Researcher: The target is the Tfp pilus assembly protein PilF from Mucilaginibacter lappiensis.

Target sequence: MFNNDSTTNIQNIKNDVESGQYDYNKGTQQMNSRNFPEAEKHFLEALKYKDHLSKETYVNTLVNLGICCVNQEKPDQAKEYWQQAADLGDKDAANNLKVLNERLKHK

Starting minibinder: SEEEKELLEELVQFLIEKARKNAEKLKEAKDNLSNDDASEEEIEFYASQVRNYIEILEKVLPLAKEKGVPDAEEKIKREIEFLKSKL

Structure prediction before any mutation:
Amino acid sequence: MFNNDSTTNIQNIKNDVESGQYDYNKGTQQMNSRNFPEAEKHFLEALKYKDHLSKETYVNTLVNLGICCVNQEKPDQAKEYWQQAADLGDKDAANNLKVLNERLKHK
Amino acid sequence: SEEEKELLEELVQFLIEKARKNAEKLKEAKDNLSNDDASEEEIEFYASQVRNYIEILEKVLPLAKEKGVPDAEEKIKREIEFLKSKL
Repeated sequence: MFNNDSTTNIQNIKNDVESGQYDYNKGTQQMNSRNFPEAEKHFLEALKYKDHLSKETYVNTLVNLGICCVNQEKPDQAKEYWQQAADLGDKDAANNLKVLNERLKHK
Repeated sequence: SEEEKELLEELVQFLIEKARKNAEKLKEAKDNLSNDDASEEEIEFYASQVRNYIEILEKVLPLAKEKGVPDAEEKIKREIEFLKSKL
């Protein structure tokens, strides 16, 4: 359908590029308030736009998702996120993964 | 409209700035690999970002043609070629 909404199309493109950082920021706000389910929601939304995130923000999103998952008793998901961050060189994620694996062995 | 042309020009400048930042990081990562200061994963991360901006610019190009913004159209074409040369 042709329409006069070229302004909307332009804005949608810009919004897509910017949305990842916005959702990351909202996720950190929620995590600082210990609202882990809401933080997780925002970090997952940020991941949809990973190709527009800085490496630092992308890695931090993965680390924070793992923290959210552990705090919600979802350790298998946390392992997946922390492994991805560790593959990109994040040492905190590598250490978190090691600690989590040790805890799971004692079950 | 003139508003649409201004928004398109702003979008193009925004995309070019984002794309060039990632191309610069890609070059730094490639240069640092020989010094063990970077990894293949870092190189692929930035290369993927550059390819993504090429895709976005390719989507914006017909919009620049449709709205009759020839300076933006030419900038997009040059930027796509520049970014491809950096991969």

Modeller: All structures and effects on binding described here come from computation, not from experiment.

Researcher: The binder's F45, in helix 2, rests against the target's S54, K55 and Y58. What does F45Q do?

Modeller: It scores about level with the starting design, which remains the working design. Q45 has no lasting contact, and the binder shifts, letting its N52 hydrogen-bond to the target's S54 and T57. Those bonds may offset the lost packing.

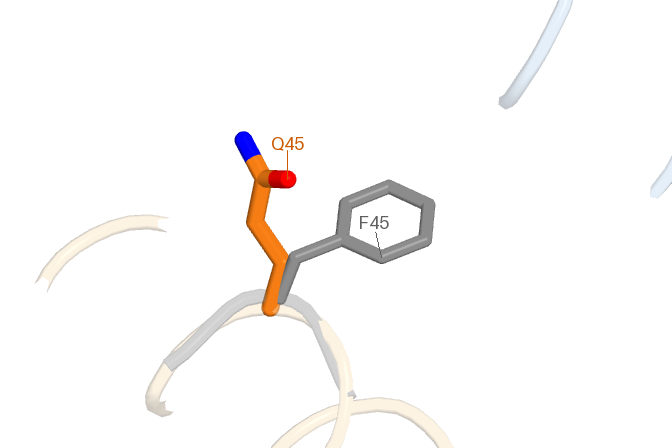
F45Q with the old binder overlaid on the new pose, old side chain gray and new orange; target residues, blue in close-ups, are too distant to appear. The close-ups each come from a single predicted structure, whose polar contacts are dashed; only those that persist from model to model count as bonds in the text.

Researcher: In the same helix, N52 touches the target's D51 and hydrogen-bonds to its H52. What about N52S?

Modeller: This variant is expected to be a much stronger binder and becomes the working design. Serine keeps both contacts, while the binder's F45 and E41 reach the target's K50 and D87, respectively. A smaller polar side chain may let the helix settle more comfortably.

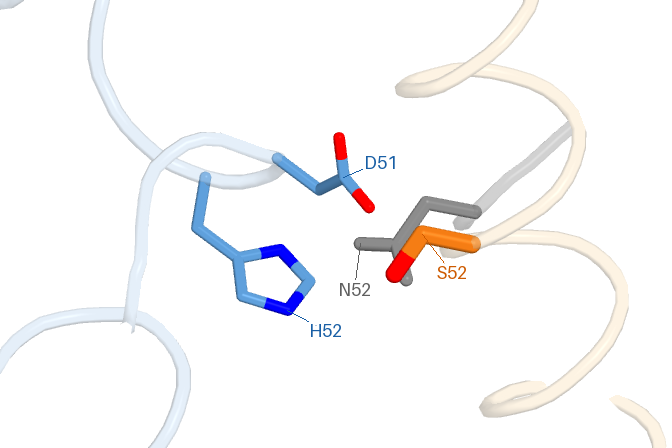
N52S beside the target's D51 and H52.

Researcher: The binder's Q49 lies against the target's D51 and hydrogen-bonds to the backbone of K50, D51 and L53. How does Q49N fare?

Modeller: It scores far above the working design and replaces it. The pose shifts, and N49 hydrogen-bonds to the target's Q21 and N25 instead. The shorter amide seems well matched to these two amides, and the shift also removes an acid-to-acid contact between binder E41 and target D87, though another appears between binder E44 and target E56.

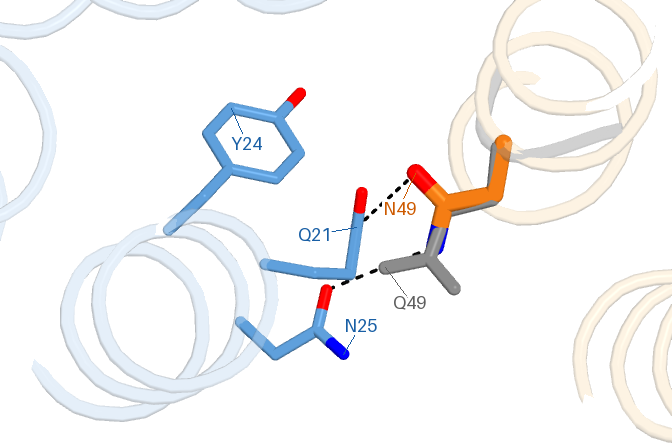
Q49N with the target's Q21, Y24 and N25, the old binder overlaid on the new pose.

Researcher: In helix 1, L8 grazes the target's I10, and L11 packs against its I13 and K14. What happens with L8M and L11F together?

Modeller: The pair is expected to give a stronger binder, and both are carried forward. M8 meets I10, while F11 covers I13, K14 and now V17, which the binder's F14 and I56 stop touching. Larger nonpolar side chains plausibly suit this greasy patch, but neither mutation can be credited alone.

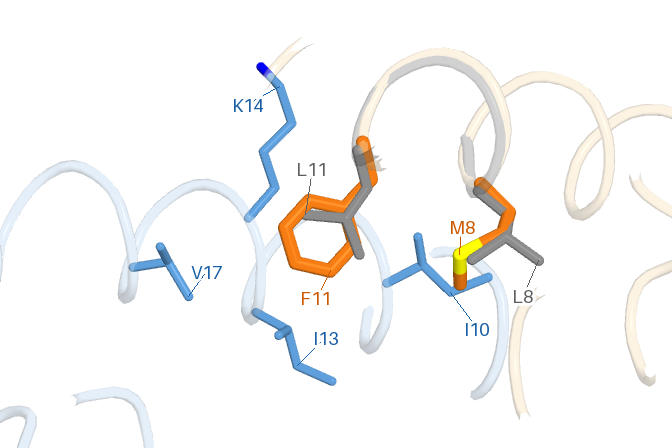
L8M and L11F with the target's I10, I13, K14 and V17.

Researcher: The binder's S52 now hydrogen-bonds to the target's S54 and T57. And S52D?

Modeller: It scores far below the working design, and no reliable placement emerges. Aspartate probably crowds a site suited to a hydroxyl and brings negative charge near the target's E56.

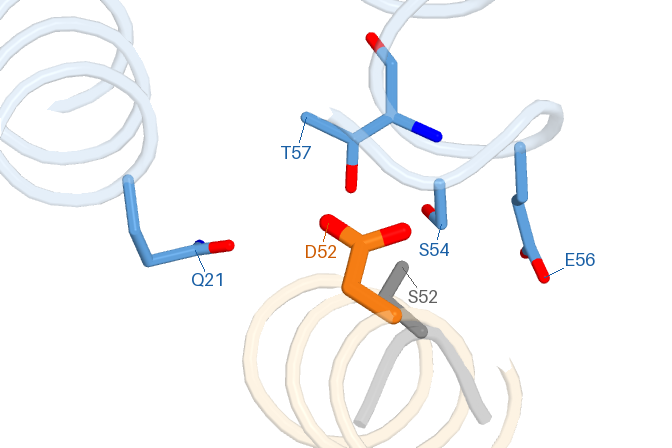
S52D laid onto the earlier pose, with the target's Q21, S54, E56 and T57.

Researcher: Near the start of helix 1, E4 leans on the target's I10. What does E4S do?

Modeller: Predicted binding is essentially unchanged, so E4 stays. Serine only brushes I10, suggesting that this contact contributes little.

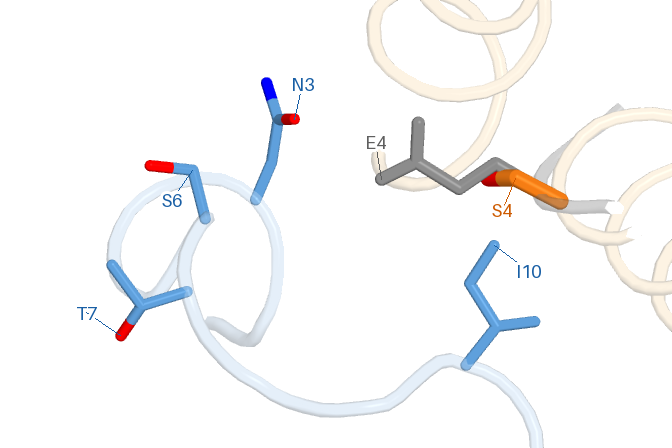
E4S with the target's N3, S6, T7 and I10.

Researcher: E55, in helix 2, touches the target's S54 and K55 and hydrogen-bonds to the K55 backbone. What about reversing its charge with E55R?

Modeller: That is expected to be a much weaker binder and is dropped. R55 forms a salt bridge with the target's D51, but the pose shifts and binder F11 loses target V17. Glutamate can accept a hydrogen bond from a backbone NH and arginine cannot, so an anchor is probably lost.

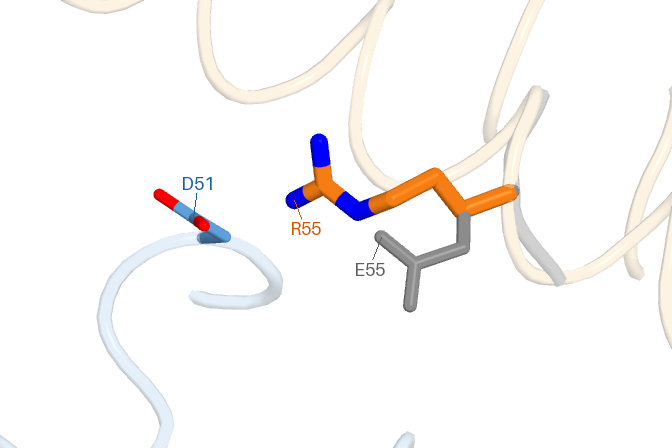
E55R with the target's D51, the old binder overlaid on the new pose.

Researcher: The binder's N49 bonds to the target's Q21 and N25. How does N49S compare?

Modeller: It scores far below the working design. The binder docks differently, with S49 hydrogen-bonded to the backbone of the target's D51. With glutamine also faring poorly against asparagine, this site seems to need an amide of just the right length.

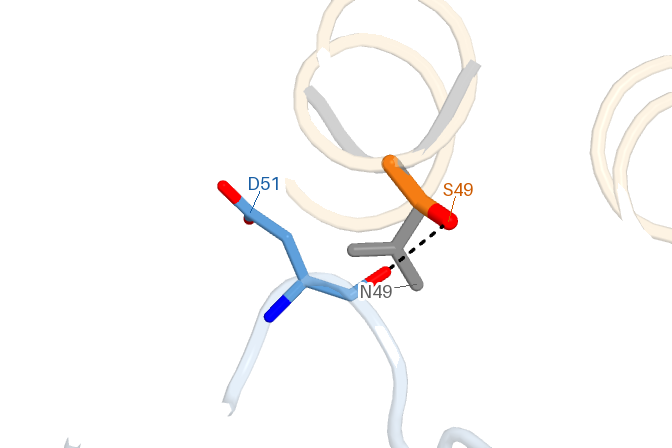
N49S with the target's D51, the old binder overlaid on the new pose.

Researcher: Binder E10 grazes target K14, binder F14 lies on target K14 and E18, and K77 in helix 3 has no regular partner. What do E10D, F14M and K77E do together?

Modeller: They score above the working design, and all three are kept. D10 still skims K14, M14 retains only K14, and E77 stays clear of the target. The binder's M8 also leaves target I10. These contacts neither explain the gain nor single out a mutation.

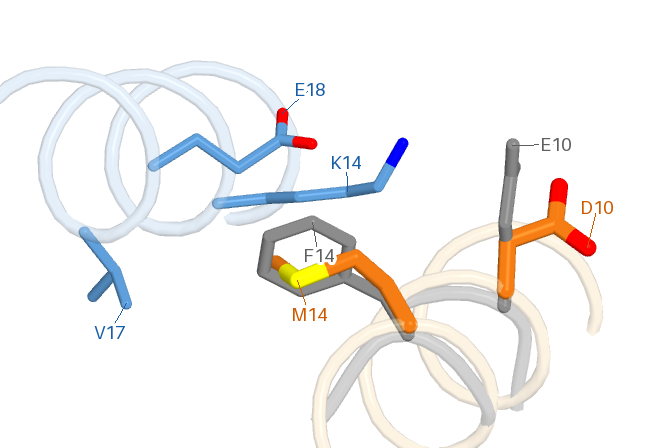
E10D and F14M with the target's K14, V17 and E18.

Researcher: The binder's E3 rests on the target's T7. And E3R?

Modeller: It scores about the same and is not adopted. Arginine also rests on T7, so charge seems unimportant at this edge.

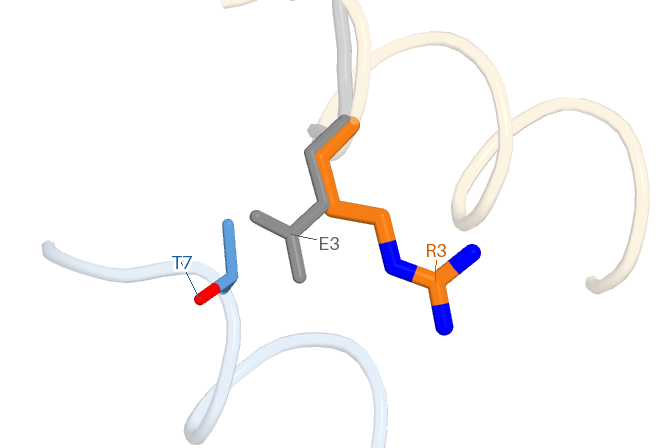
E3R beside the target's T7.

Researcher: The binder's F11 covers the target's I13, K14 and V17. What does F11Y do?

Modeller: A weaker binder is expected, so phenylalanine stays. Tyrosine touches the same three residues, and binder M8 regains target I10. The added hydroxyl may be costly against a largely nonpolar surface.

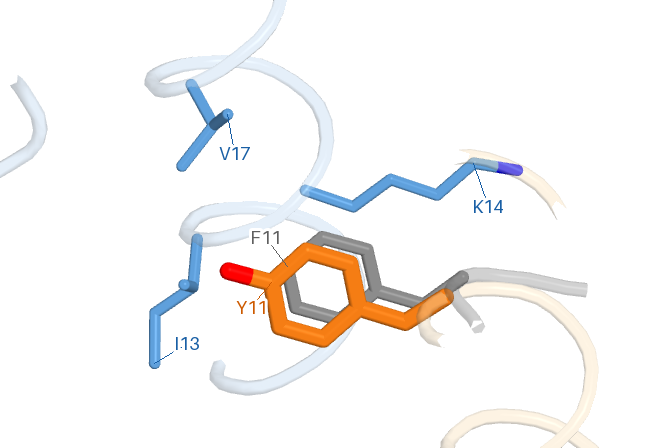
F11Y with the target's I13, K14 and V17.

Researcher: The binder's E3 and L7 both touch the target's T7. What about E3R with L7A?

Modeller: The variant scores level with the working design, which stands. R3 keeps T7, A7 meets the target's I10, and binder E4 gains a backbone hydrogen bond with T7. Leucine's bulk appears dispensable here.

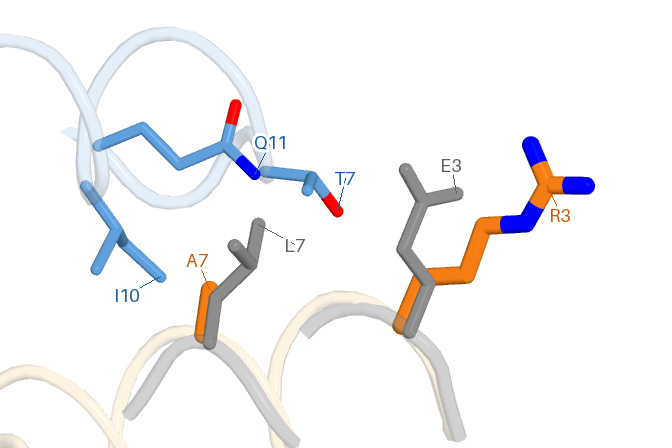
E3R and L7A with the target's T7, I10 and Q11.

Researcher: K59, in helix 2, has no persistent contact with the target. How does K59R fare?

Modeller: Predicted binding hardly moves, and K59 remains. Arginine hydrogen-bonds to the backbone of the target's D51 and L53, but those bonds may only repay the cost of displacing water and fixing a flexible side chain.

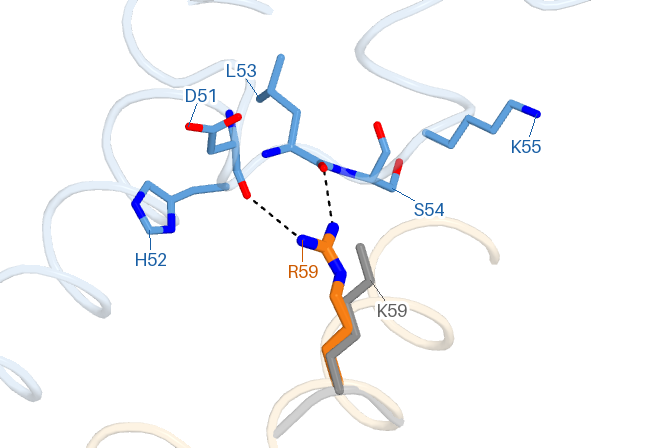
K59R with the target's D51, H52, L53, S54 and K55.

Researcher: Binder L15 just reaches target V17, and binder K67 lies against target I10. What happens with L15Y and K67D?

Modeller: They score far below the working design, with no dependable pose. Tyrosine might crowd the helices, or aspartate might sit badly beside nonpolar I10. Either mutation could be responsible.

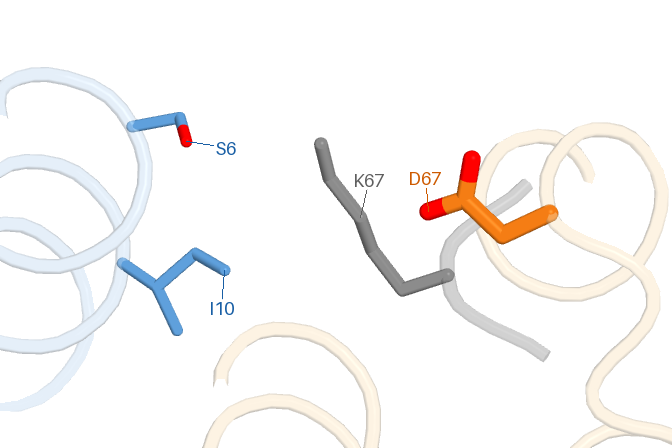
K67D laid onto the earlier pose, with the target's S6 and I10.

Researcher: In helix 2, E41 has no stable partner, E44 sits near the target's like-charged E56, and S52 bonds to the target's S54 and T57. What about E41K, E44Y and S52E?

Modeller: This variant is expected to be a far weaker binder, and its placement is uncertain. S52E is the natural suspect, since aspartate there also loses the pose, but the other two mutations are not tested separately.

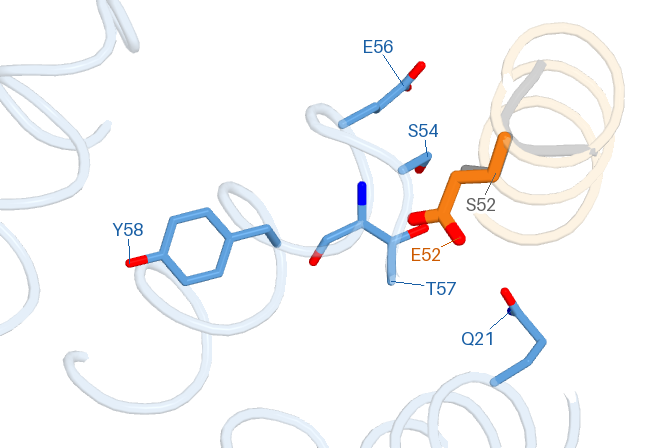
S52E laid onto the earlier pose, with the target's Q21, S54, E56, T57 and Y58.

Researcher: Binder E3 touches target T7, while K75 in helix 3 makes no consistent contact. And E3R with K75Y?

Modeller: The pair scores much like the working design, and neither is kept. R3 stays on T7 and Y75 finds no partner, which fits two peripheral positions.

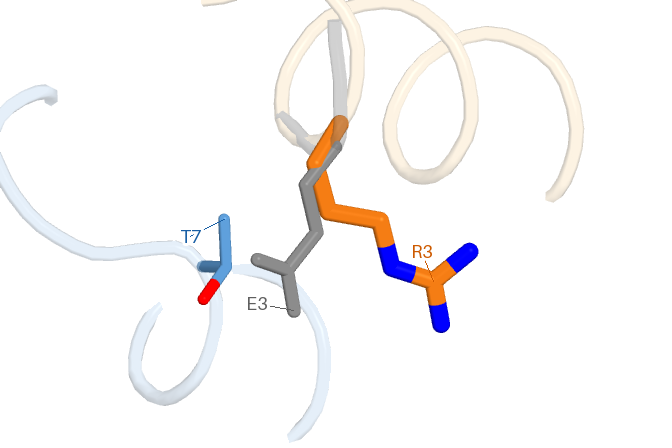
E3R, from the variant with K75Y, beside the target's T7.

Researcher: Binder L7 touches target T7, and binder E55 holds the target's S54 and K55 backbone. What do L7Y and E55R do?

Modeller: They score far below the working design. The binder adopts another pose, with Y7 on the target's I10 and R55 salt-bridged to its D51. E55R alone causes a large drop, so tyrosine's own effect is unclear.

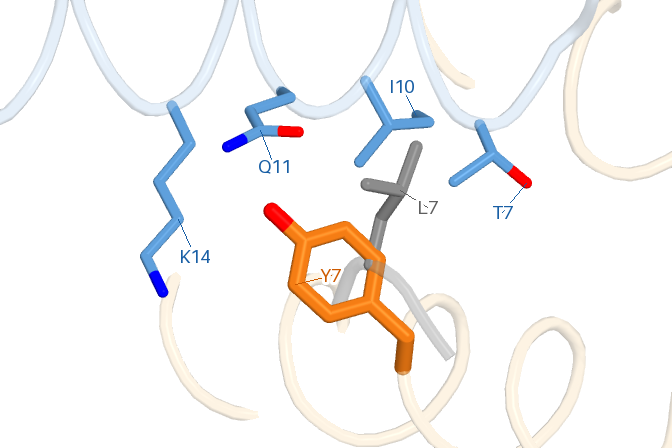
L7Y with the target's T7, I10, Q11 and K14.

Researcher: Which design is best overall?

Modeller: The one carrying L8M, E10D, L11F, F14M, Q49N, N52S and K77E. It is expected to be a much stronger binder than the start, and its interface is predicted with confidence.

Final sequence: SEEEKELMEDFVQMLIEKARKNAEKLKEAKDNLSNDDASEEEIEFYASNVRSYIEILEKVLPLAKEKGVPDAEEKIEREIEFLKSKL

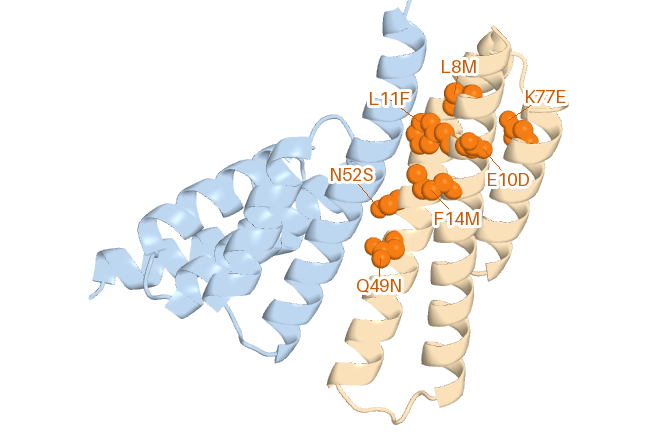
The final complex, target pale blue and binder pale orange, with side chains changed from the start as orange spheres.

Researcher: What does this target want from a binder?

Modeller: The predictions favor precisely sized polar residues on binder helix 2: asparagine at 49 for the target's Q21 and N25, serine at 52 for its S54 and T57, and glutamate at 55 for its K55 backbone. Around these, binder F45 lies on target Y24, N25 and T28, while binder S48 and R51 engage target E56, though these contacts are not tested directly. On helix 1, phenylalanine at 11 suits the target's I13, K14 and V17, and positions 3, 4 and 7 tolerate some change.

The predictions disfavor acids at binder position 52, glutamine or serine at 49, arginine at 55, tyrosine at 11, and L15Y combined with K67D. A new hydrogen bond or salt bridge is no guarantee of better predicted binding, especially if it displaces the pose.